Scientist: The target is a cupin from Marinitoga: MKIIKYDSLEKLSEVNFDARKLLTSKKLEIVLISLESGEVVKKHSTPFDAIFFISKGKGVVELSDEKIDVNENDMIYCDKNIEHGIINNSNDRLNVLVIKLLN

The starting binder is a nanobody: EVQLVESGGGVVQPGGSLRLSCAASGFTFSDHNMHWVRQAPGKGPEWVSSIYDVGNPTLYADSVKGRFTISRDNSKNTLYLQMNSLRPEDTALYYCARTPPFFFGGEDNLDPLDYSSQGTLVTVSS

Here is the predicted structure of the unmutated complex.
């Protein structure tokens, strides 16, 4: 059994927002992204499936050409190679748990 | 300051092998996806291979699948490319590159590569 304390994690360097790796393994990687009002994770694609879970706040998840309004406790499954992005268009902080399925 | 320094290039006969290394410093290597790119004389850059920050998945251009193997050792901040069964058309300047976190460059898009090495020449000839 292993516990990961968020406050002990360093932010990823060289990104414009707070992102921290909670778990890194060969099967999956888990990142918590915490966006201030107006911050954006630019649309991009990856060669693996990913799950986005909204752990705090609200905002928009972009999937290909769609913009999907998301609220706390919503989950989105993003198939590999589909462009995706995250926009915090709210006045409050948005936390998104990103689970990357690396198989 | 970000530095990527490659080594291992040289002249080899067709069918031979070379192993390229790319030593990284000035950044947290394990946070970045890494890539090999080559540029043959008189041609534009061609993506060769990519590796995710944890060592998988790996991706290869069709022209090198089954012959080249990308790997990384995050404890040594080093990226590798093992090149087997080399052909004259593999002759090129090979350089390593990184993408920022959350961006995965590769096959059709070299624009996310924010830093690259100067390159090491690989010549495959009789």
């Amino acid at each position: 059994m292993k516990i990961i304390k968020y406050d002990s994690l360093e932010k990823l360097s060289e990104v414009n927002f707070d992102a921290r790796k909670l778990l890194t393994s060969k099967k999956l990687e888990i990142v918590l992204i915490s966006l201030e009002s107006g911050e954006v994770v630019k649309k991009h694609s990856t060669p693996f499936d990913a799950i986005f879970f909204i752990s705090k706040g609200k905002g928009v998840v972009e999937l290909s050409d769609e913009k999907i309004d998301v609220n706390e406790n919503d989950m989105i499954y993003c198939d590999k190679n589909i462009e995706h992005g995250i926009i915090n268009n709210s006045n409050d902080r948005l936390n998104v748990l990103v689970i990357k399925l690396l198989n | 300051e970000v530095q990527l320094v490659e080594s291992g290039g040289g002249v080899v006969q067709p069918g031979g092998s070379l192993r390229l290394s790319c030593a990284a410093s000035g950044f947290t290597f394990s946070d970045h996806n890494m890539h090999w790119v080559r540029q043959a004389p008189g041609k534009g850059p061609e993506w060769v291979s990519s590796i995710y920050d944890v060592g998988n998945p790996t991706l290869y251009a069709d022209s090198v699948k089954g012959r080249f193997t990308i790997s990384r050792d995050n404890s040594k901040n080093t990226l590798y490319l093992q090149m087997n069964s080399l052909r004259p058309e593999d002759t090129a300047l090979y350089y390593c590159a990184r993408t920022p976190p959350f961006f995965f460059g590769g096959e059709d898009n070299l624009d996310p590569l924010d830093y690259s090495s100067q390159g090491t020449l690989v010549t495959v000839s009789s």

With each chain numbered sequentially, how does the nanobody sit?

Colleague: All structures and changes in binding here come from computation, not measurement. The binder's Phe102 lies against a hydrophobic target patch including Phe17, Val31 and Ile33. Binder Tyr52 rests on target Phe48 and Leu102 and hydrogen-bonds to Lys100. Salt bridges join binder Asp31 and Asp53 to target Lys21, and binder Arg98 to target Glu14.

Scientist: Call the best binder so far the template. What happens with His32 to Tyr and Asp108 to Asn?

Colleague: A predicted loss. His32 only grazes target Glu14 and Asp108 has no steady partner, so their contacts don't explain why the mutant cannot be placed reliably.

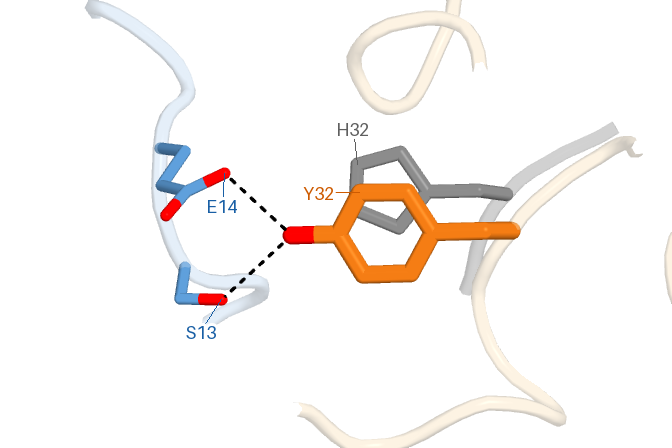
His32 to Tyr near target Ser13 and Glu14, with the old side chain gray, the new orange and target residues blue. In every panel, a dashed line is a polar contact in that particular model; a bond that most other predictions lack is treated as absent in the text.

Scientist: And Leu59 to Tyr?

Colleague: The calculation disfavors it. Leucine rests on target Pro47, while the mutant's placement is uncertain. The larger ring may fit poorly.

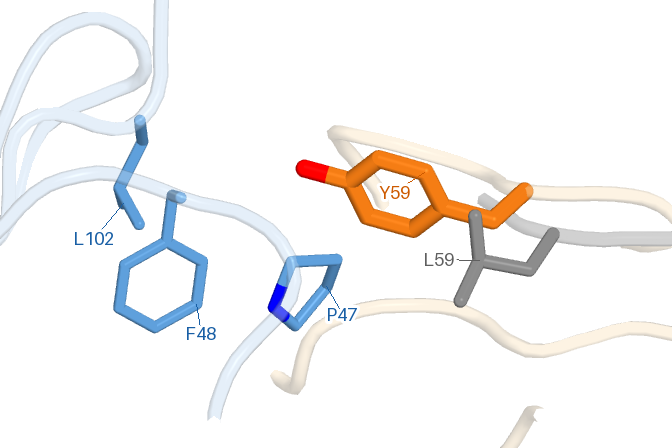
Leu59 to Tyr near target Pro47, Phe48 and Leu102.

Scientist: What about Leu59 to Ile with Leu113 to Ile?

Colleague: A predicted gain, and this becomes the template. Position 59 loses steady contact with target Pro47, and 113 has none before or after, leaving the gain unexplained.

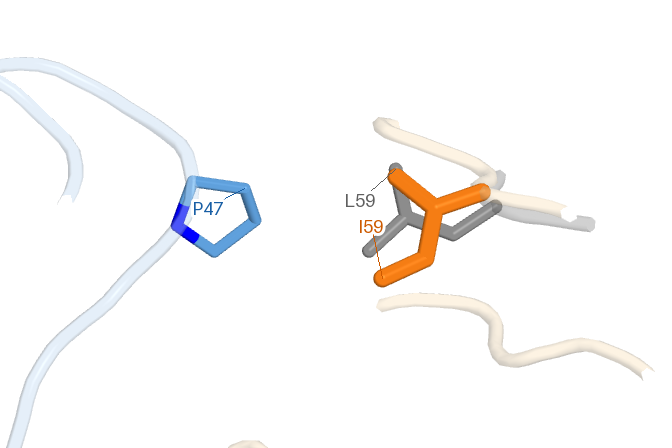
Leu59 to Ile beside target Pro47.

Scientist: Asn56 to Asp with Pro112 to Phe?

Colleague: Predicted binding is essentially unchanged, so the template stays. Position 56 loses its hydrogen bond to the backbone of target Lys26, while Phe112 adds packing against target Lys42 and His44. The effects may cancel.

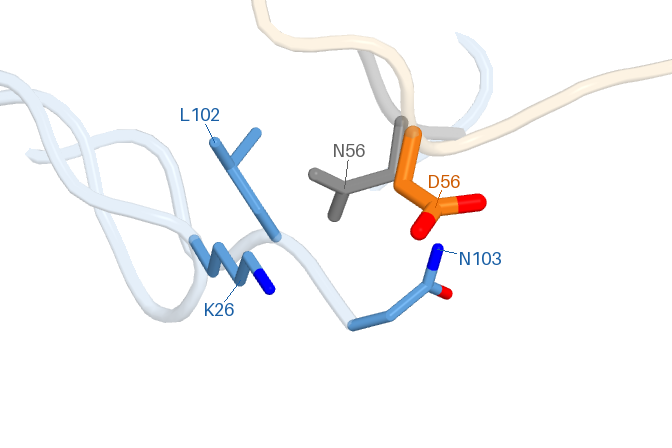
Asn56 to Asp near target Lys26, Leu102 and Asn103.

Scientist: And Asn56 to Asp alone?

Colleague: That is disfavored by the calculation. The same bond goes, plausibly because aspartate lacks asparagine's hydrogen-bond donor. This suggests Phe112 compensates in the paired mutant.

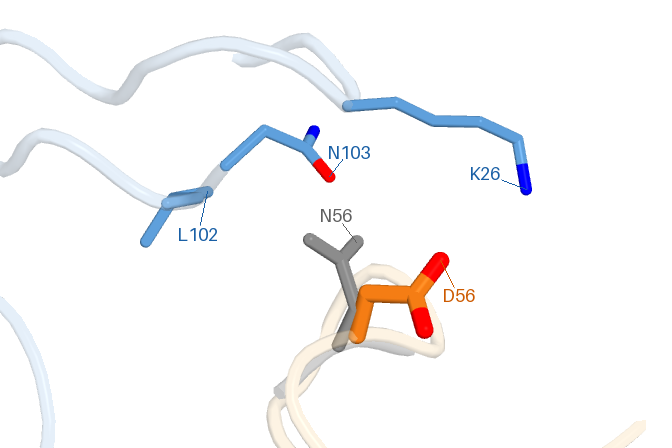
Asn56 to Asp alone, near target Lys26, Leu102 and Asn103.

Scientist: How does Val54 to Thr fare?

Colleague: It gives a predicted loss. Threonine still touches target Thr24, but binder positions 54 and 56 lose their hydrogen bonds to target Lys26. The added hydroxyl may unsettle this loop.

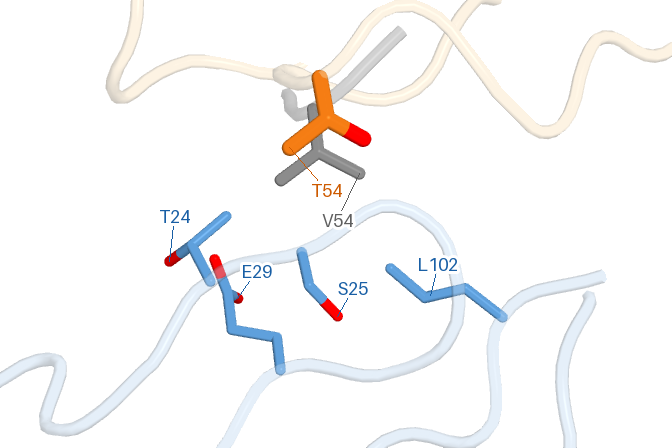
Val54 to Thr near target Thr24, Ser25 and Glu29.

Scientist: Ser30 to Gln with Phe102 to Val?

Colleague: The calculation disfavors the pair. Position 30 loses its backbone hydrogen bond to target Lys21, and Val102 reaches only Phe17 of the target's patch. Valine is probably too small, though either replacement could be responsible.

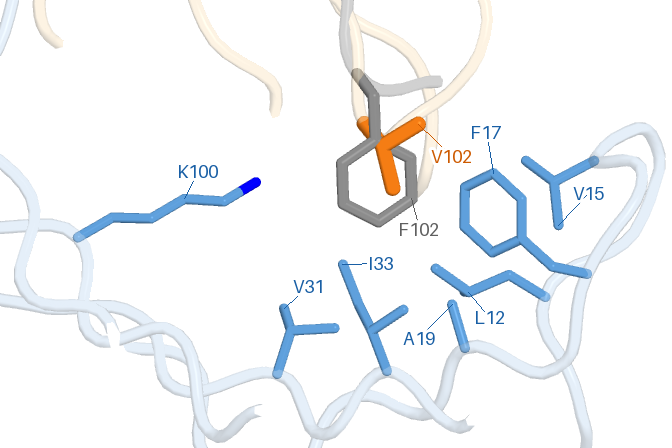
Phe102 to Val near target Phe17, Val31 and Ile33.

Scientist: What does Asn33 to Ser do?

Colleague: It brings a large predicted gain and is carried forward. Neither side chain steadily touches the target. Binder Tyr52, Ile59 and Pro101 gain packing on target Glu29, Pro47 and Leu12 respectively, while other contacts lapse. Perhaps the smaller residue lets the loops resettle.

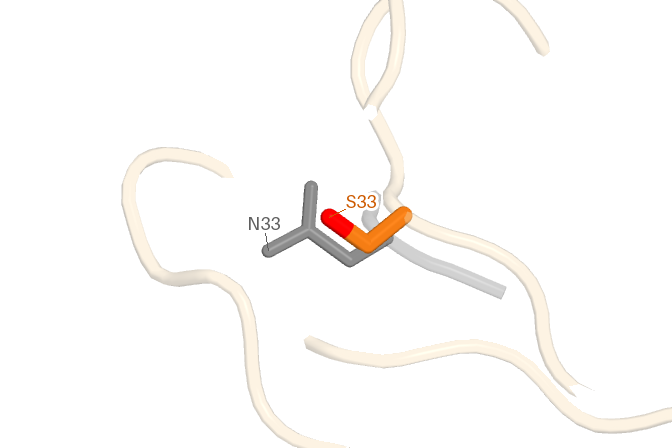
Asn33 to Ser, with no target residue close enough to draw.

Scientist: Phe103 to Leu and Phe104 to Leu?

Colleague: A large predicted loss. In the template, Phe103 meets target Phe17, Val41, Lys42 and His44, and Phe104 meets target Pro47. The mutant has no dependable placement, suggesting that at least one broad ring matters.

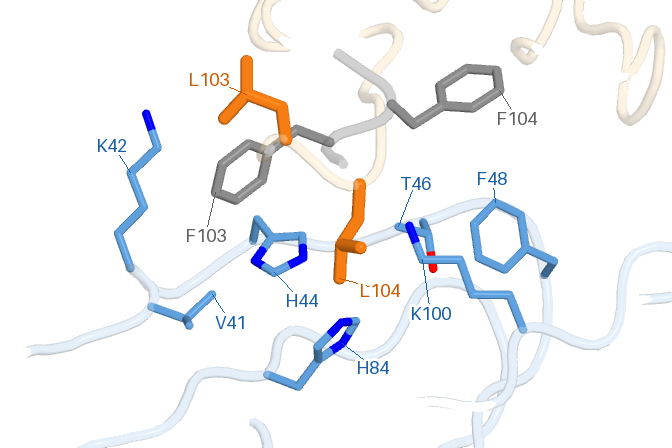
Phe103 to Leu and Phe104 to Leu, laid onto the earlier design's pose near target Val41, Lys42 and His44.

Scientist: Pro101 to Ala with Asp108 to Arg?

Colleague: This mutant is disfavored by the calculation. Ala101 keeps target Leu12 but loses Val15, and position 108 still has no steady partner. Proline's packing or rigidity may be missed, but the charge reversal could also contribute.

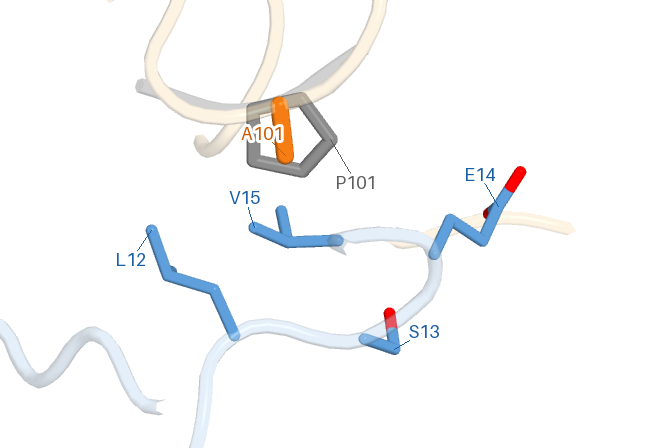
Pro101 to Ala near target Leu12 and Val15.

Scientist: Asp53 to Gly with Pro112 to Phe?

Colleague: The calculation favors it, and both enter the template. Glycine gives up a salt bridge to target Lys21 but removes a negative charge beside target Glu29. Phe112 reaches target Lys42 and His44, as binder Phe103 releases Lys42. The Asp56 mutants suggest Phe112 helps; glycine's share is unknown.

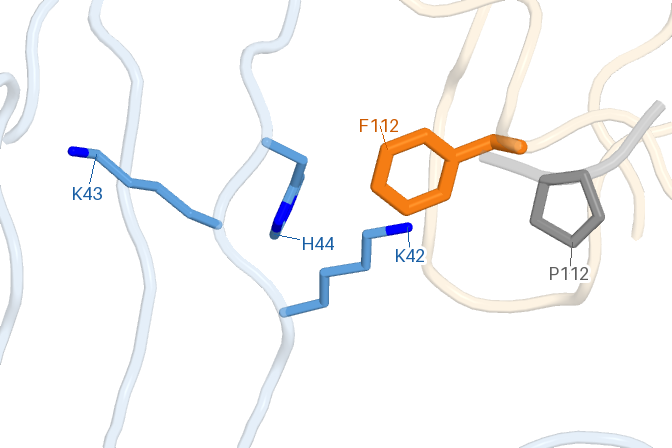
Pro112 to Phe near target Lys42 and His44, with the old binder laid onto the new pose.

Scientist: Gly55 to Trp and Pro101 to Phe?

Colleague: The predicted loss is large. Gly55 has no steady contact, while Pro101 sits against target Leu12, Glu14 and Val15. The mutant's position is uncertain; either bulky ring might crowd the interface or distort its loop.

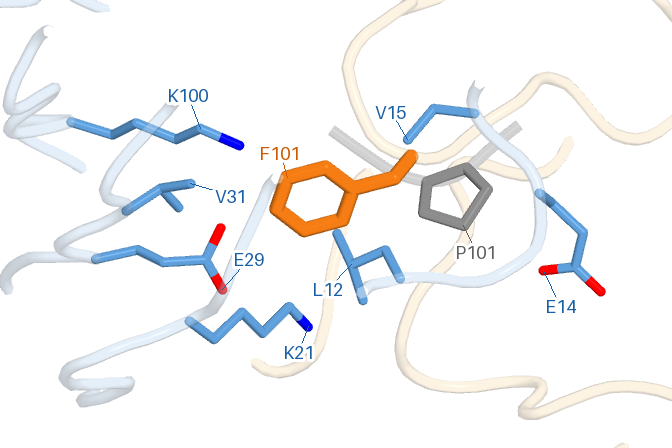
Pro101 to Phe near target Leu12, Glu14 and Val15.

Scientist: Asn56 to Met with Arg98 to Tyr?

Colleague: Strongly disfavored by the calculation. Met56 loses hydrogen bonds to the target backbone at Lys26 and Leu102, and uncharged Tyr98 cannot keep the salt bridge to target Glu14. Both may matter.

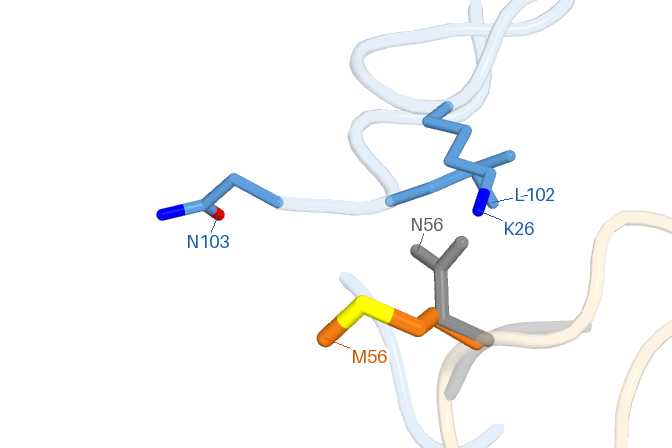
Asn56 to Met near target Lys26, Leu102 and Asn103.

Scientist: And Phe27 to Met?

Colleague: The prediction hardly moves, and the template keeps Phe27. It only brushes target Glu14 and methionine makes no lasting contact, so little seems at stake.

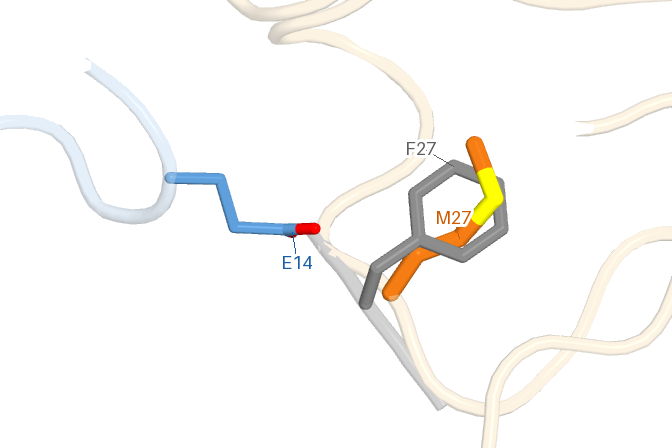
Phe27 to Met near target Glu14.

Scientist: Pro57 to Tyr with Phe104 to Val?

Colleague: A large predicted loss. Tyr57 keeps target Phe48 and adds contacts with target Leu101, Leu102 and Asn103, while Val104 touches target Thr46 as well as Pro47. Those additions don't explain it. The cost may lie elsewhere, as binder Tyr52, Asn56 and Pro101 each lose a contact.

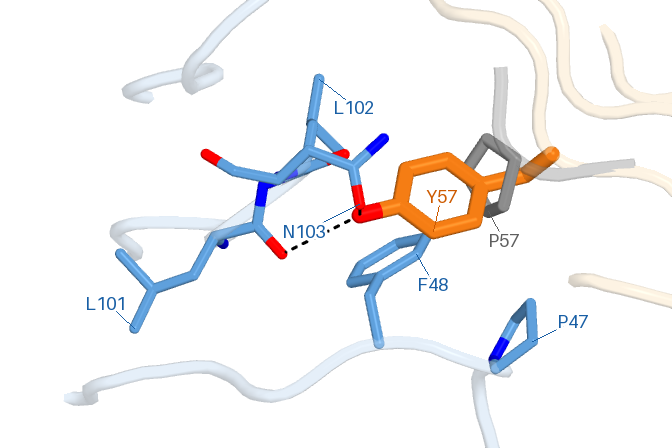
Pro57 to Tyr near target Phe48, Leu101, Leu102 and Asn103.

Scientist: Tyr52 to Met with Phe104 to Leu?

Colleague: The calculation strongly disfavors them. Met52 lies against target Pro47 and Phe48 but lacks tyrosine's hydrogen bonds to target Glu29 and Lys100. Leu104 retains target Pro47 and adds Thr46. The missing hydroxyl is a plausible cause, though not isolated.

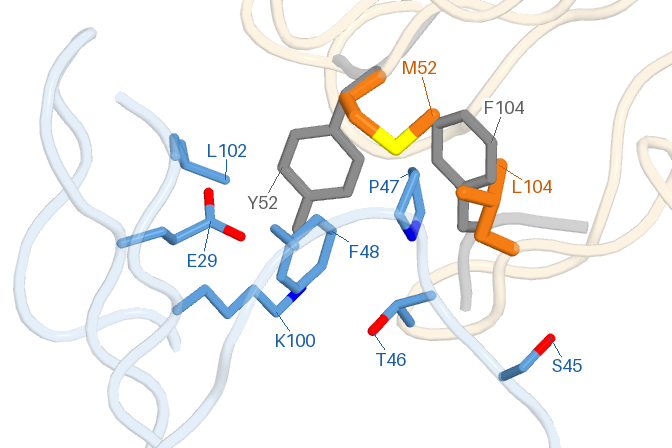
Tyr52 to Met and Phe104 to Leu near target Glu29, Pro47, Phe48 and Lys100.

Scientist: What about Asn56 to Tyr?

Colleague: It is a predicted loss. Tyrosine merely skims target Leu102 and Asn103, and both hydrogen bonds to the target backbone go. A short amide seems to suit this spot.

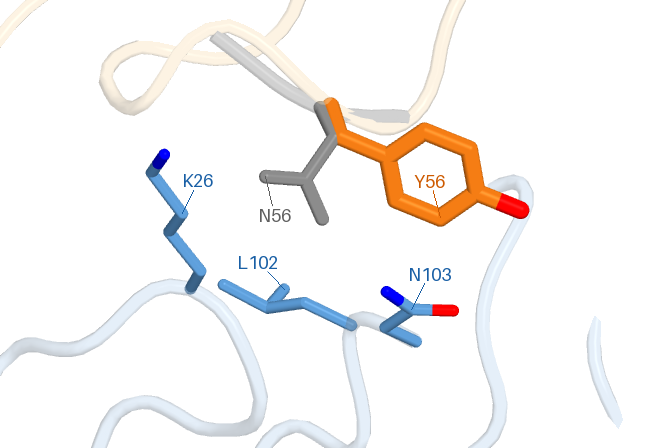
Asn56 to Tyr near target Lys26, Leu102 and Asn103.

Scientist: Ser30 to Lys with Phe102 to Tyr?

Colleague: Heavily disfavored by the calculation. Position 30 hardly reaches target Lys21 either way. Tyr102 stays in the patch and adds target His44, but loses target Val98 and a backbone hydrogen bond to Lys100. A hydroxyl among hydrophobic residues may be costly, as may a positive charge near target Lys21.

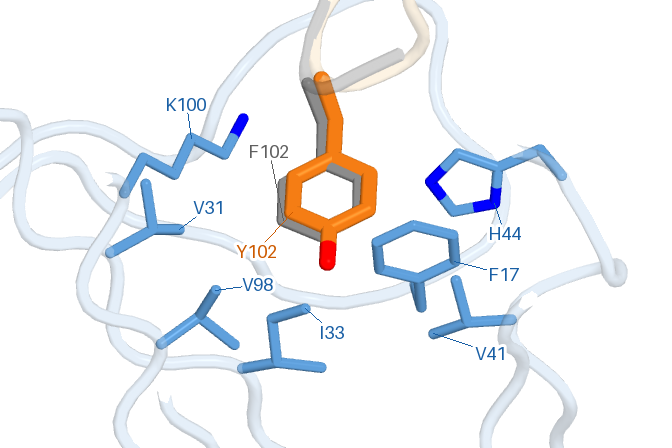
Phe102 to Tyr near target Phe17, Val31, Ile33 and Val98.

Scientist: Which design is best overall?

Colleague: The one carrying Asn33 to Ser, Asp53 to Gly, Leu59 to Ile, Pro112 to Phe and Leu113 to Ile. It shows a large predicted gain over the start, with a confidently modelled interface.

Its sequence is: EVQLVESGGGVVQPGGSLRLSCAASGFTFSDHSMHWVRQAPGKGPEWVSSIYGVGNPTIYADSVKGRFTISRDNSKNTLYLQMNSLRPEDTALYYCARTPPFFFGGEDNLDFIDYSSQGTLVTVSS

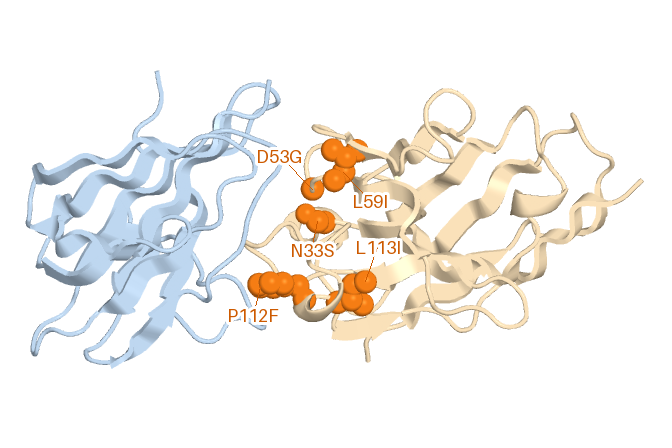
The final complex, with the target pale blue, the binder pale orange and side chains that differ from the start as orange spheres.

Scientist: So what does this target want from a binder?

Colleague: The predictions favor an aromatic, hydrophobic center: Phe102 in the target's Phe17, Val31 and Ile33 patch, Phe103 and Phe112 around target His44, and Phe104 on target Pro47, with compact Pro101 alongside. Around that, they favor matched polar groups: Tyr52's hydroxyl for target Glu29 and Lys100, Asn56's amide for the target backbone, and Asp31 and Arg98 opposite target Lys21 and Glu14. They also favor small Ser33, despite its lack of direct contact.

They disfavor aspartate or tyrosine at binder position 56, threonine at 54 and tyrosine at 59. From paired replacements only, they also argue against shrinking the rings at 102 to 104, adding a hydroxyl at 102, or replacing Tyr52, Pro57, Arg98 or Pro101. Extra contacts alone do not ensure a predicted gain.